# Reading a minibinder's interface with a phasin domain

A phenylalanine sits amid a helical stretch of the phasin domain-containing protein from Sedimenticola, with a glycine about one turn away on either side. Its large ring, flanked by residues with no side chain, is the landmark of this site.

Target sequence: MTNEIFEKFTAQAQTFFAPVQELNKLYIYNIEKLFEIQLNSARDYTEICLEQMRSASEITDQKALESFLSKQGDTFKSIGEKVIADSQAVANIGTQFSTEAQKIAEKSVEVATAAVSQAPAAAKKATVGPKKAA

Starting binder, a three-helix minibinder of 65 residues: LFIIEITLRIVERLPDPDNPEFQKKIKKLLKKNIRIHKNFLRLLRAVRTGDPDGAAAALAAIEDD

Computed backbone of the complex, before any changes:
């Protein structure tokens, strides 16, 4: 008797907590992807910045200055492309997170609805029981 | 912009800053660089405000140079 009620309570608790665990796993996964993007971006921007500083420090004649200024278009094109791509990658992570979180929430509603439908039957069985207790 | 100041400081150190051919080339390149920086700032503002069409337009303007 008490083992059956305990099993029902434990199953019900797992039904409510499973979506939380699934959402937490999704959250951690997306944080890891975001960190990867941020670390790669920080490395890439730093490398570009240091290369530009090194190039500027090496300018000792007119030709070197002309070369440096001529390369600025390509450099800023590359940076601009990366800024746009990084912005899009971050937005995609947010969209994917929202989409998958909604799927988890919808599945949780379905599971909870099914559990409620079974709970009245389980309660009837527990309370009605063929007068074994008596 | 920082690029203008850097250019001026470097030109002051060069052995023949008054060379007419050099001056013409530097002036042309500096004008191009000012336009590039202006468009890059437009790109950054477009990204900050969530304007992907504006960002693409600003990038295209940089590529045109």
């Amino acid at each position: 008797m008490t083992n059956e009620i305990f099993e029902k309570f434990t199953a019900q608790a797992q039904t409510f907590f499973a979506p939380v665990q699934e959402l937490n796993k999704l959250y951690i996964y997306n944080i890891e992807k975001l960190f990867e993007i941020q670390l790669n971006s920080a490395r890439d921007y730093t490398e570009i910045c240091l290369e530009q500083m090194r190039s500027a420090s090496e300018i000792t004649d007119q030709k070197a200055l002309e070369s440096f200024l001529s390369k600025q278009g390509d450099t800023f094109k590359s940076i601009g492309e990366k800024v746009i791509a990084d912005s899009q990658a971050v937005a995609n992570i947010g969209t994917q997170f929202s989409t998958e979180a909604q799927k988890i929430a919808e599945k949780s509603v379905e599971v909870a609805t099914a559990a409620v439908s079974q709970a009245p039957a389980a309660a009837k069985k527990a309370t009605v029981g063929p007068k074994k207790a008596a | 912009l920082f690029i203008i100041e850097i250019t001026l400081r470097i030109v002051e150190r060069l052995p023949d800053p008054d060379n007419p051919e050099f001056q013409k080339k530097i002036k042309k390149l500096l004008k191009k660089n000012i336009r590039i920086h202006k468009n890059f700032l437009r790109l950054l503002r477009a990204v900050r405000t969530g304007d992907p069409d504006g960002a693409a337009a600003a990038l295209a303007a940089i590529e045109d140079d």

That phenylalanine is F76. To one side of it the target presents Q62, L65, E66 and L69; to the other, K77, G80, V83 and I84. The binder's second helix runs along this surface, with its first and third helices covering opposite ends.

All structures and effects of sequence changes here are computed, not measured. Each step is compared with the parent, the best design so far, and every change is made in the binder.

## Along the target's helical face

Step 1. Would you expect L43A and L44E to loosen this binder's hold on the target?

Prediction: No, the modelled hold is about the same, and the parent stays. In helix 2, L43 rests against target G80, V83 and I84, and L44 against V83. Neither replacement keeps a steady contact. Binder V47 now reaches target I84, which may partly compensate.

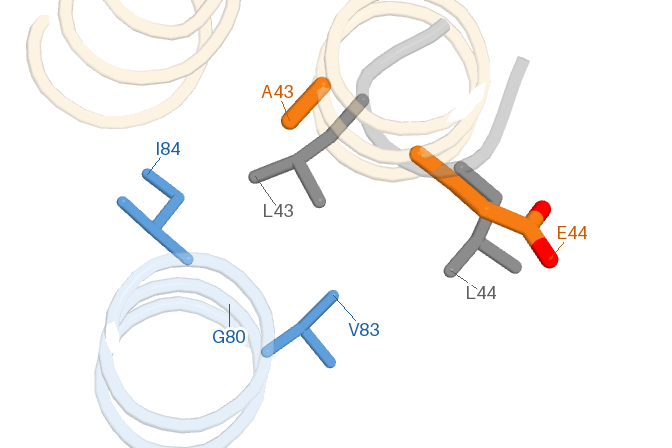
L43A and L44E beside target G80, V83 and I84, with old side chains gray, new ones orange and target residues blue. Dashes in these pictures mark polar contacts in a single prediction; the text follows the consensus of the predictions, so the two can differ.

Step 2. Would L14K, N33L, L59I and I62M hurt how this binder sticks to the target?

Prediction: Yes, they are predicted to hurt badly, and are dropped. The variant cannot be placed reliably, so its contacts are unknown. In the parent, L14 meets target D61 and Q62, L59 and I62 lie around target K77, and N33 hydrogen-bonds to the backbone of target L69. A leucine side chain cannot make that bond, a plausible cost, though no change is isolated.

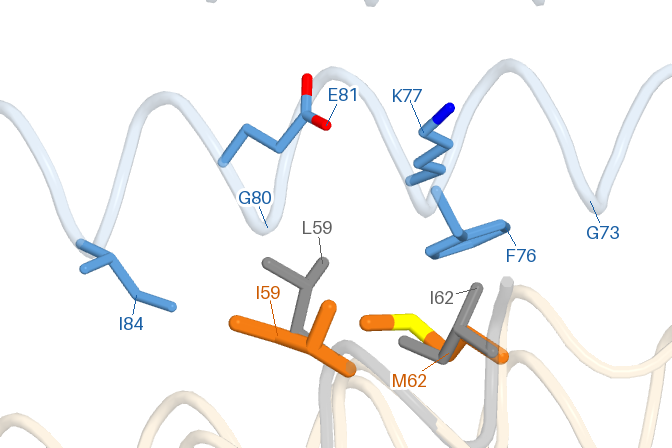
L59I and I62M, with the variant laid onto the parent's pose, near target G73, F76, K77, G80, E81 and I84.

Step 3. Could I10T, I26F, I36L and L43I give the binder a tighter hold on the target?

Prediction: No, a looser hold is expected, so the parent stays. Binder F26 adds target L69 and binder L36 adds target Q72. However, the smaller, polar T10 loses target L65, and I43 keeps only target I84. The added contacts apparently do not repay the combined cost.

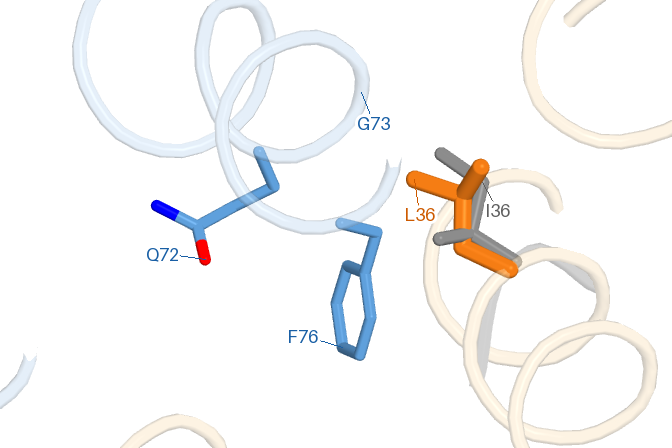
I36L beside target Q72, G73 and F76.

Step 4. How would K25E and L29V change the interaction with the target?

Prediction: They should weaken it greatly, and are discarded. In helix 2 of the parent, K25 forms a salt bridge with target E66, while L29 lies against target E66 and L69. The variant has no dependable pose. Charge repulsion and valine's shorter reach are both possible causes.

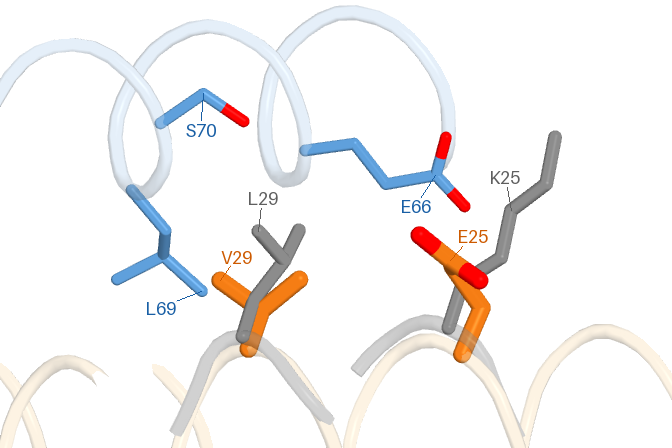
L29V and K25E with target E66, L69 and S70.

## The binder's loop and the interface edges

Step 5. Would you expect D16G to loosen the binder's hold?

Prediction: No, it tightens the computed hold, and the variant becomes the parent. D16, in the loop after helix 1, has a backbone hydrogen bond with target Q62, which G16 only grazes. Binder V11 and L14 gain backbone bonds to that glutamine, and V11 meets target L65, although I10 and F22 lose packing. Glycine's flexibility may let the loop settle more comfortably.

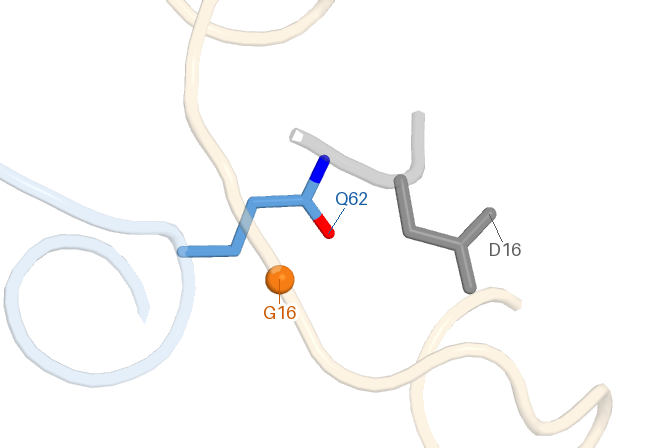
D16G near target Q62, with the old binder laid onto the new pose.

Step 6. Would P17K, H37E, L41F and E63A hurt how the binder sticks?

Prediction: No, they should actually help, and all are carried forward. In helix 3, A63 still touches target K77, giving up a salt bridge there but removing a negative charge near target E81. In the loop, K17 loses proline's contact with target K63. In helix 2, E37 brushes target F76, and position 41 stays off the interface. Binder I3 and I10 regain packing as V11 and L14 lose their backbone bonds. Relief of repulsion may contribute, but the credit cannot be divided.

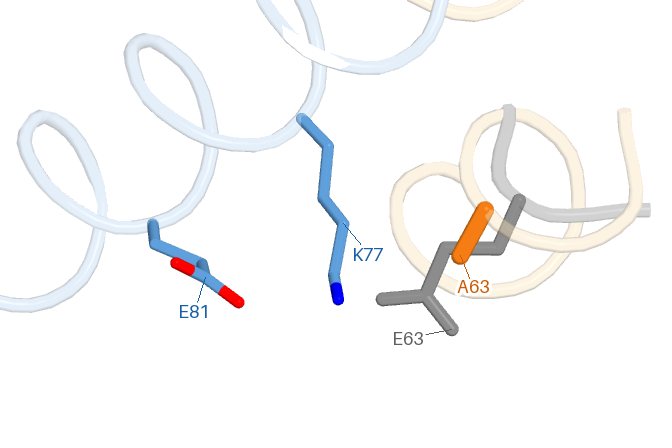
E63A beside target K77 and E81.

Step 7. Could K25E and I26A give the binder a tighter hold?

Prediction: No, the modelled hold stays similar, and the parent is kept. Binder E25 touches target E66 without the salt bridge, while A26 leaves target L65 and only skims L69. Since the charge reversal is tolerated here, L29V becomes the likelier culprit in step 4, although the parent differs.

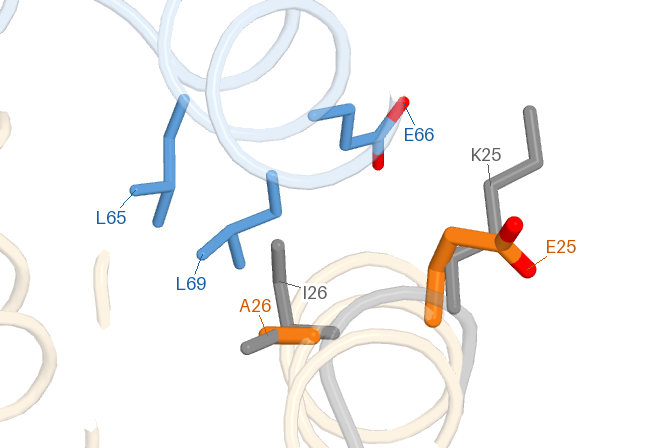
K25E and I26A with target L65, E66 and L69.

Step 8. How would I4T and I34D change the interaction?

Prediction: They should strengthen it, and both join the parent. These positions, in helices 1 and 2, make no steady target contact before or after. Elsewhere, binder I3 shifts from target L69 to Q72 and F76, binder T7 meets target L65, and binder K25 loses its salt bridge. Polar residues may suit these sites better, but the contacts do not directly explain the gain.

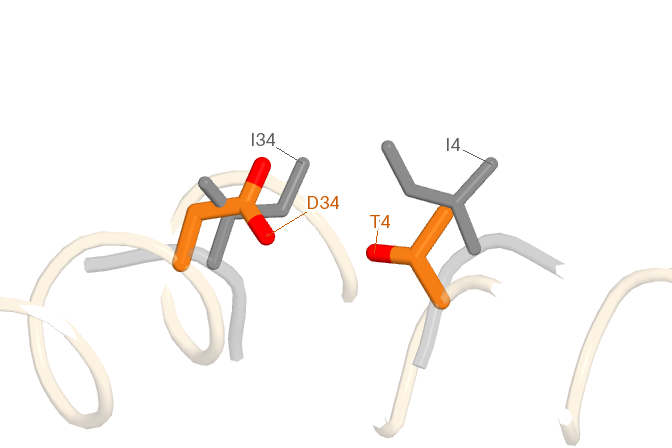
I4T and I34D, with no target residue close enough to be drawn.

## The second helix and its neighbors

Step 9. Would you expect F22H and A55M to loosen the hold?

Prediction: No, the computed hold is essentially unchanged, and neither is kept. Binder H22 gives up phenylalanine's contact with target L65 and gains a backbone hydrogen bond with target Q62, as binder P15 and G16 lose theirs. In helix 3, M55 meets target I84 just as alanine does. The trades may roughly cancel.

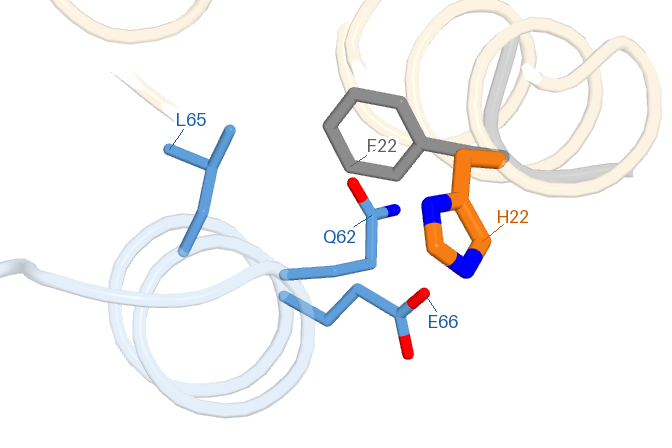
F22H beside target Q62, L65 and E66.

Step 10. Would L29Y, F40E, L44H and V47D hurt how the binder sticks?

Prediction: Yes, a large loss is predicted, and the parent stays. Binder Y29 keeps leucine's partners and adds target S70. E40 still meets target F76 but loses I79, and H44 loses target V83. New hydrogen bonds run from E40 to the backbone of target G80 and from D47 to target S87. They probably cannot repay the cost of stripping water from charged groups on a largely nonpolar surface.

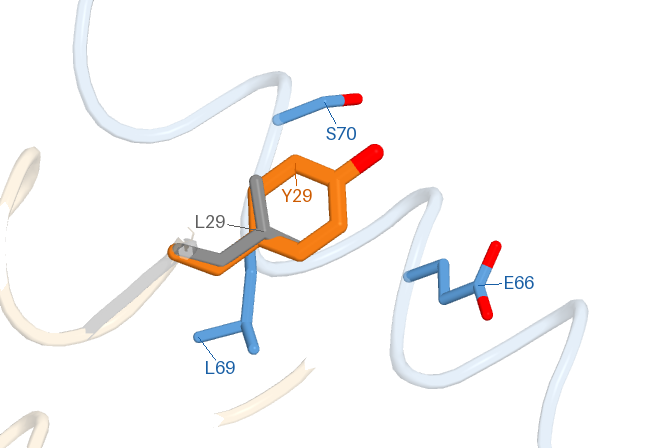
L29Y beside target E66, L69 and S70.

Step 11. Could F40W give the binder a tighter hold?

Prediction: No, the modelled hold is looser, so F40 stays. Tryptophan retains target F76 and I79 and adds G80, but binder I36, L43 and L44 lose contact with target G73, I84 and V83, respectively. The larger ring may prop the helices apart, gaining a local contact at its neighbors' expense.

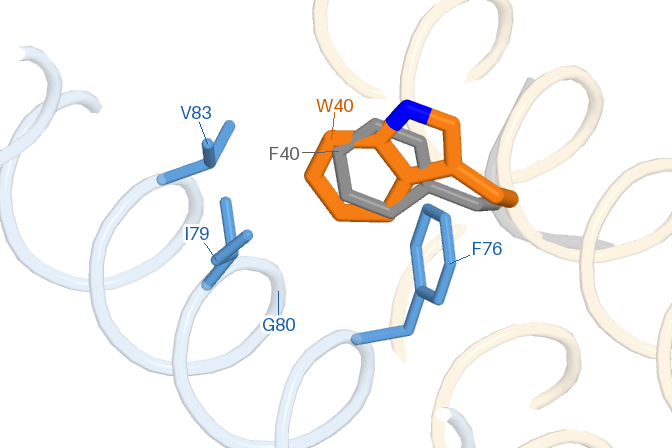
F40W with target F76, I79, G80 and V83.

Step 12. How would E37R and L44G change the interaction?

Prediction: They should weaken it, and are dropped. The parent's E37 lies against target F76 and its L44 against target V83; both contacts vanish. Step 1 tolerates losing the latter, so likelier causes are glycine destabilizing helix 2 or arginine suiting position 37 poorly.

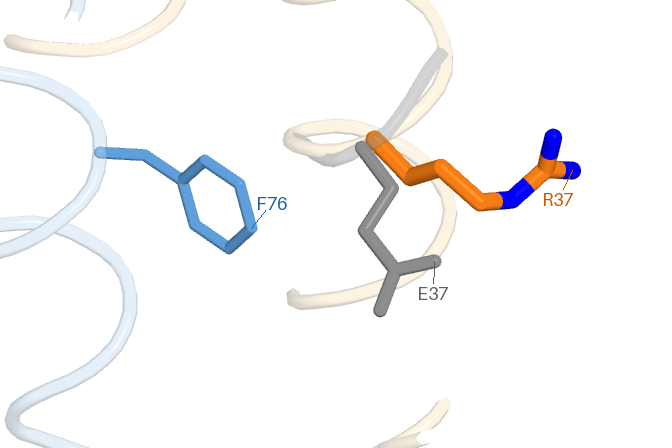
E37R beside target F76.

Step 13. Would you expect L1M, F22I, L30F and I62K to loosen the hold?

Prediction: Yes, the computed hold loosens sharply, and the parent stays. The parent's L1 has no steady contact, but F22 meets target Q62 and L65, L30 meets target L69, and I62 meets target F76 and K77. A lysine near target K77 could be repelled, but with no reliable pose for the variant, the cause remains open.

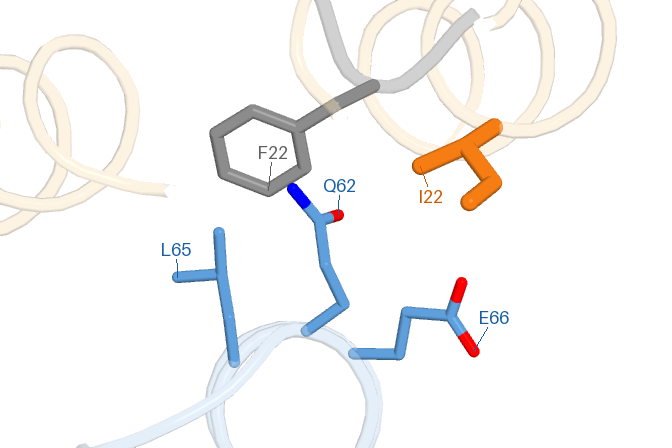
F22I with target Q62, L65 and E66.

Step 14. Would I26L hurt how the binder sticks?

Prediction: No, it likely has no real effect, and I26 is retained. Isoleucine sits against target L65 and L69, which leucine touches only lightly. Together with step 7, this suggests that close packing at position 26 is dispensable.

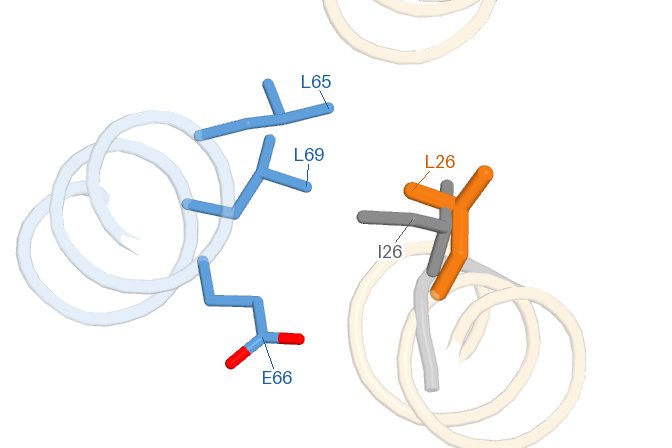
I26L beside target L65, E66 and L69.

## The flanking helices and the middle of the site

Step 15. Could A63P give the binder a tighter hold?

Prediction: No, a similar hold is expected, and A63 stays. Alanine rests on target K77, whereas proline just grazes G73 and K77. Binder I62 gains a backbone hydrogen bond and D64 a salt bridge with that lysine. Proline usually disrupts helices, but so near the chain's end there may be little to disrupt.

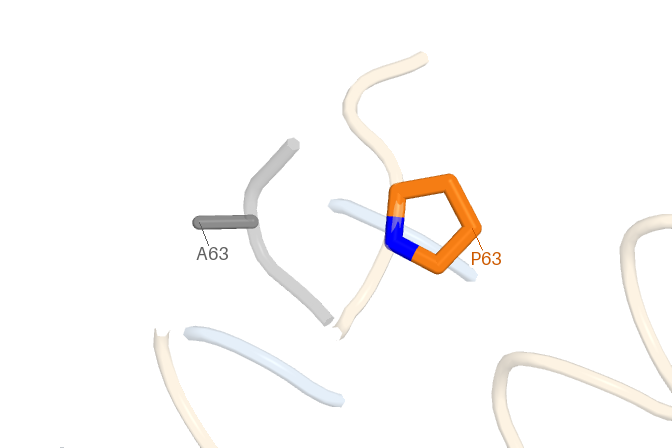
A63P, with the old binder laid onto the new pose and no target residue close enough to be drawn.

Step 16. How would F22M, I26L, L29S and L43A change the interaction?

Prediction: They should weaken it, so the parent stays. Packing thins along helix 2: M22 loses target L65, L26 makes only light contact, S29 loses target E66, and A43 has no steady partner. The loop's backbone bonds to target Q62 also disappear. Earlier steps tolerate I26L and L43A, which points toward F22M, L29S or accumulated small losses.

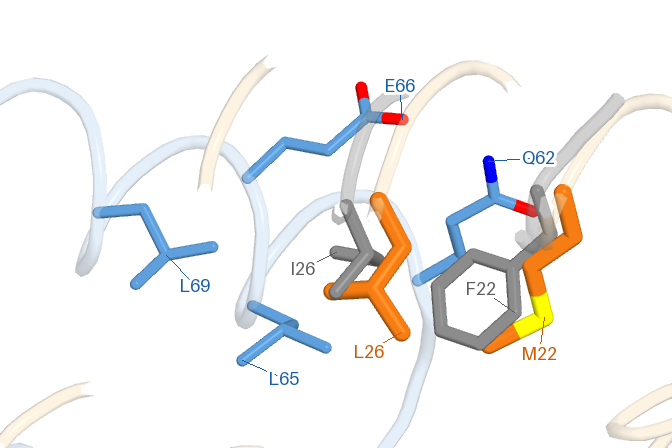
F22M and I26L with target Q62, L65, E66 and L69.

Step 17. Would you expect I3Y and L43T to loosen the hold?

Prediction: Yes, the modelled hold is far looser, and both are discarded. In helix 1, Y3 trades target F76 for F68 and hydrogen-bonds to target Q72. Binder T43 keeps target I84 but loses G80 and V83. Step 1 tolerates losing those contacts, so tyrosine's bulk or threonine's polarity and poorer fit in a helix may matter more.

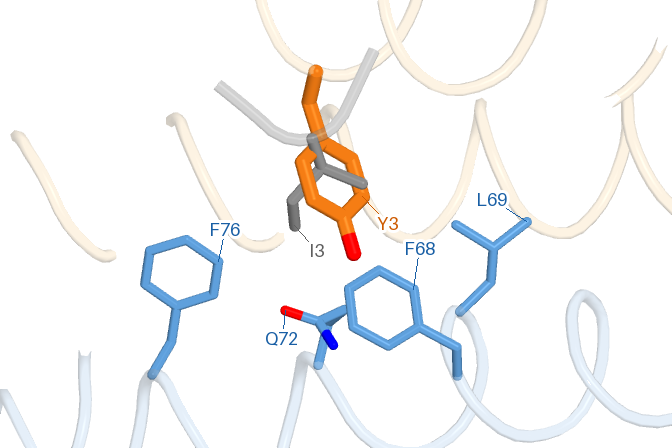
I3Y beside target F68, L69, Q72 and F76.

Step 18. Would R13N, L14I, L30Q and L59A hurt how the binder sticks?

Prediction: Yes, they are predicted to hurt severely, and none is kept. Binder N13 loses a glancing contact with target I59, I14 trades target T60 for Q62, and Q30 leaves target L69. Binder L59 spans target K77, G80, E81 and I84, whereas alanine scarcely reaches I84. Lost nonpolar packing at positions 30 and 59 is a plausible cause, though neither is tested alone.

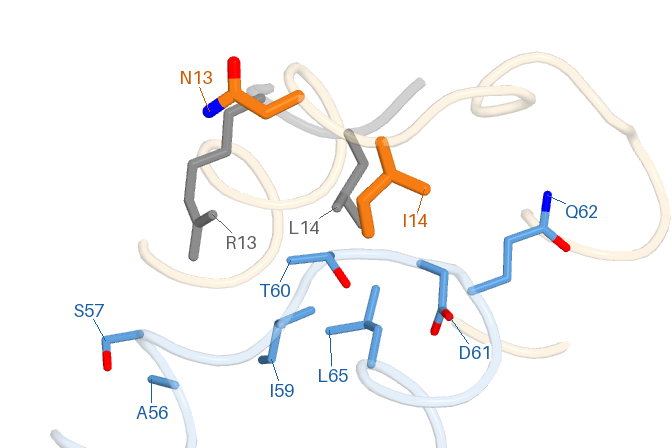
L14I and R13N with target A56, S57, I59, T60, D61, Q62 and L65.

## The whole interface

The best design is the one from step 8, carrying I4T, D16G, P17K, I34D, H37E, L41F and E63A. Its predicted binding is far better than the starting binder's, and its interface is confidently modelled.

Final sequence: LFITEITLRIVERLPGKDNPEFQKKIKKLLKKNDRIEKNFFRLLRAVRTGDPDGAAAALAAIADD

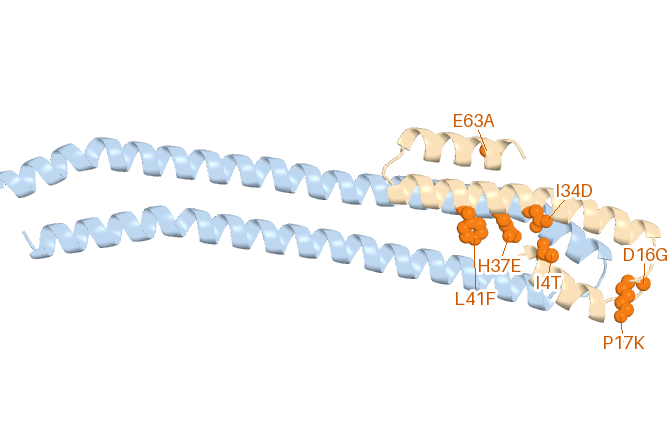
The final complex, with the target pale blue, the binder pale orange and side chains that differ from the start as orange spheres.

The predictions favor a long, mostly nonpolar binding face. Binder I3, I36, F40 and I62 surround target F76, and phenylalanine suits position 40 better than tryptophan. Binder F22, L29 and L30 cover the patch around target L65 and L69, N33 bonds to the target backbone, and L59 lies over target G80. Every variant altering binder position 29, 30, 59 or 62 fares worse, though always alongside other changes.

They also favor glycine at binder position 16, where the loop backbone meets target Q62. Polar residues at 4 and 34 and alanine at 63 belong to favored combinations, while positions 25, 26 and 55 appear more forgiving. The predictions argue against acidic residues at 40 and 47 in combination, extra bulk beside target F76, and thinning the packing along much of helix 2 at once.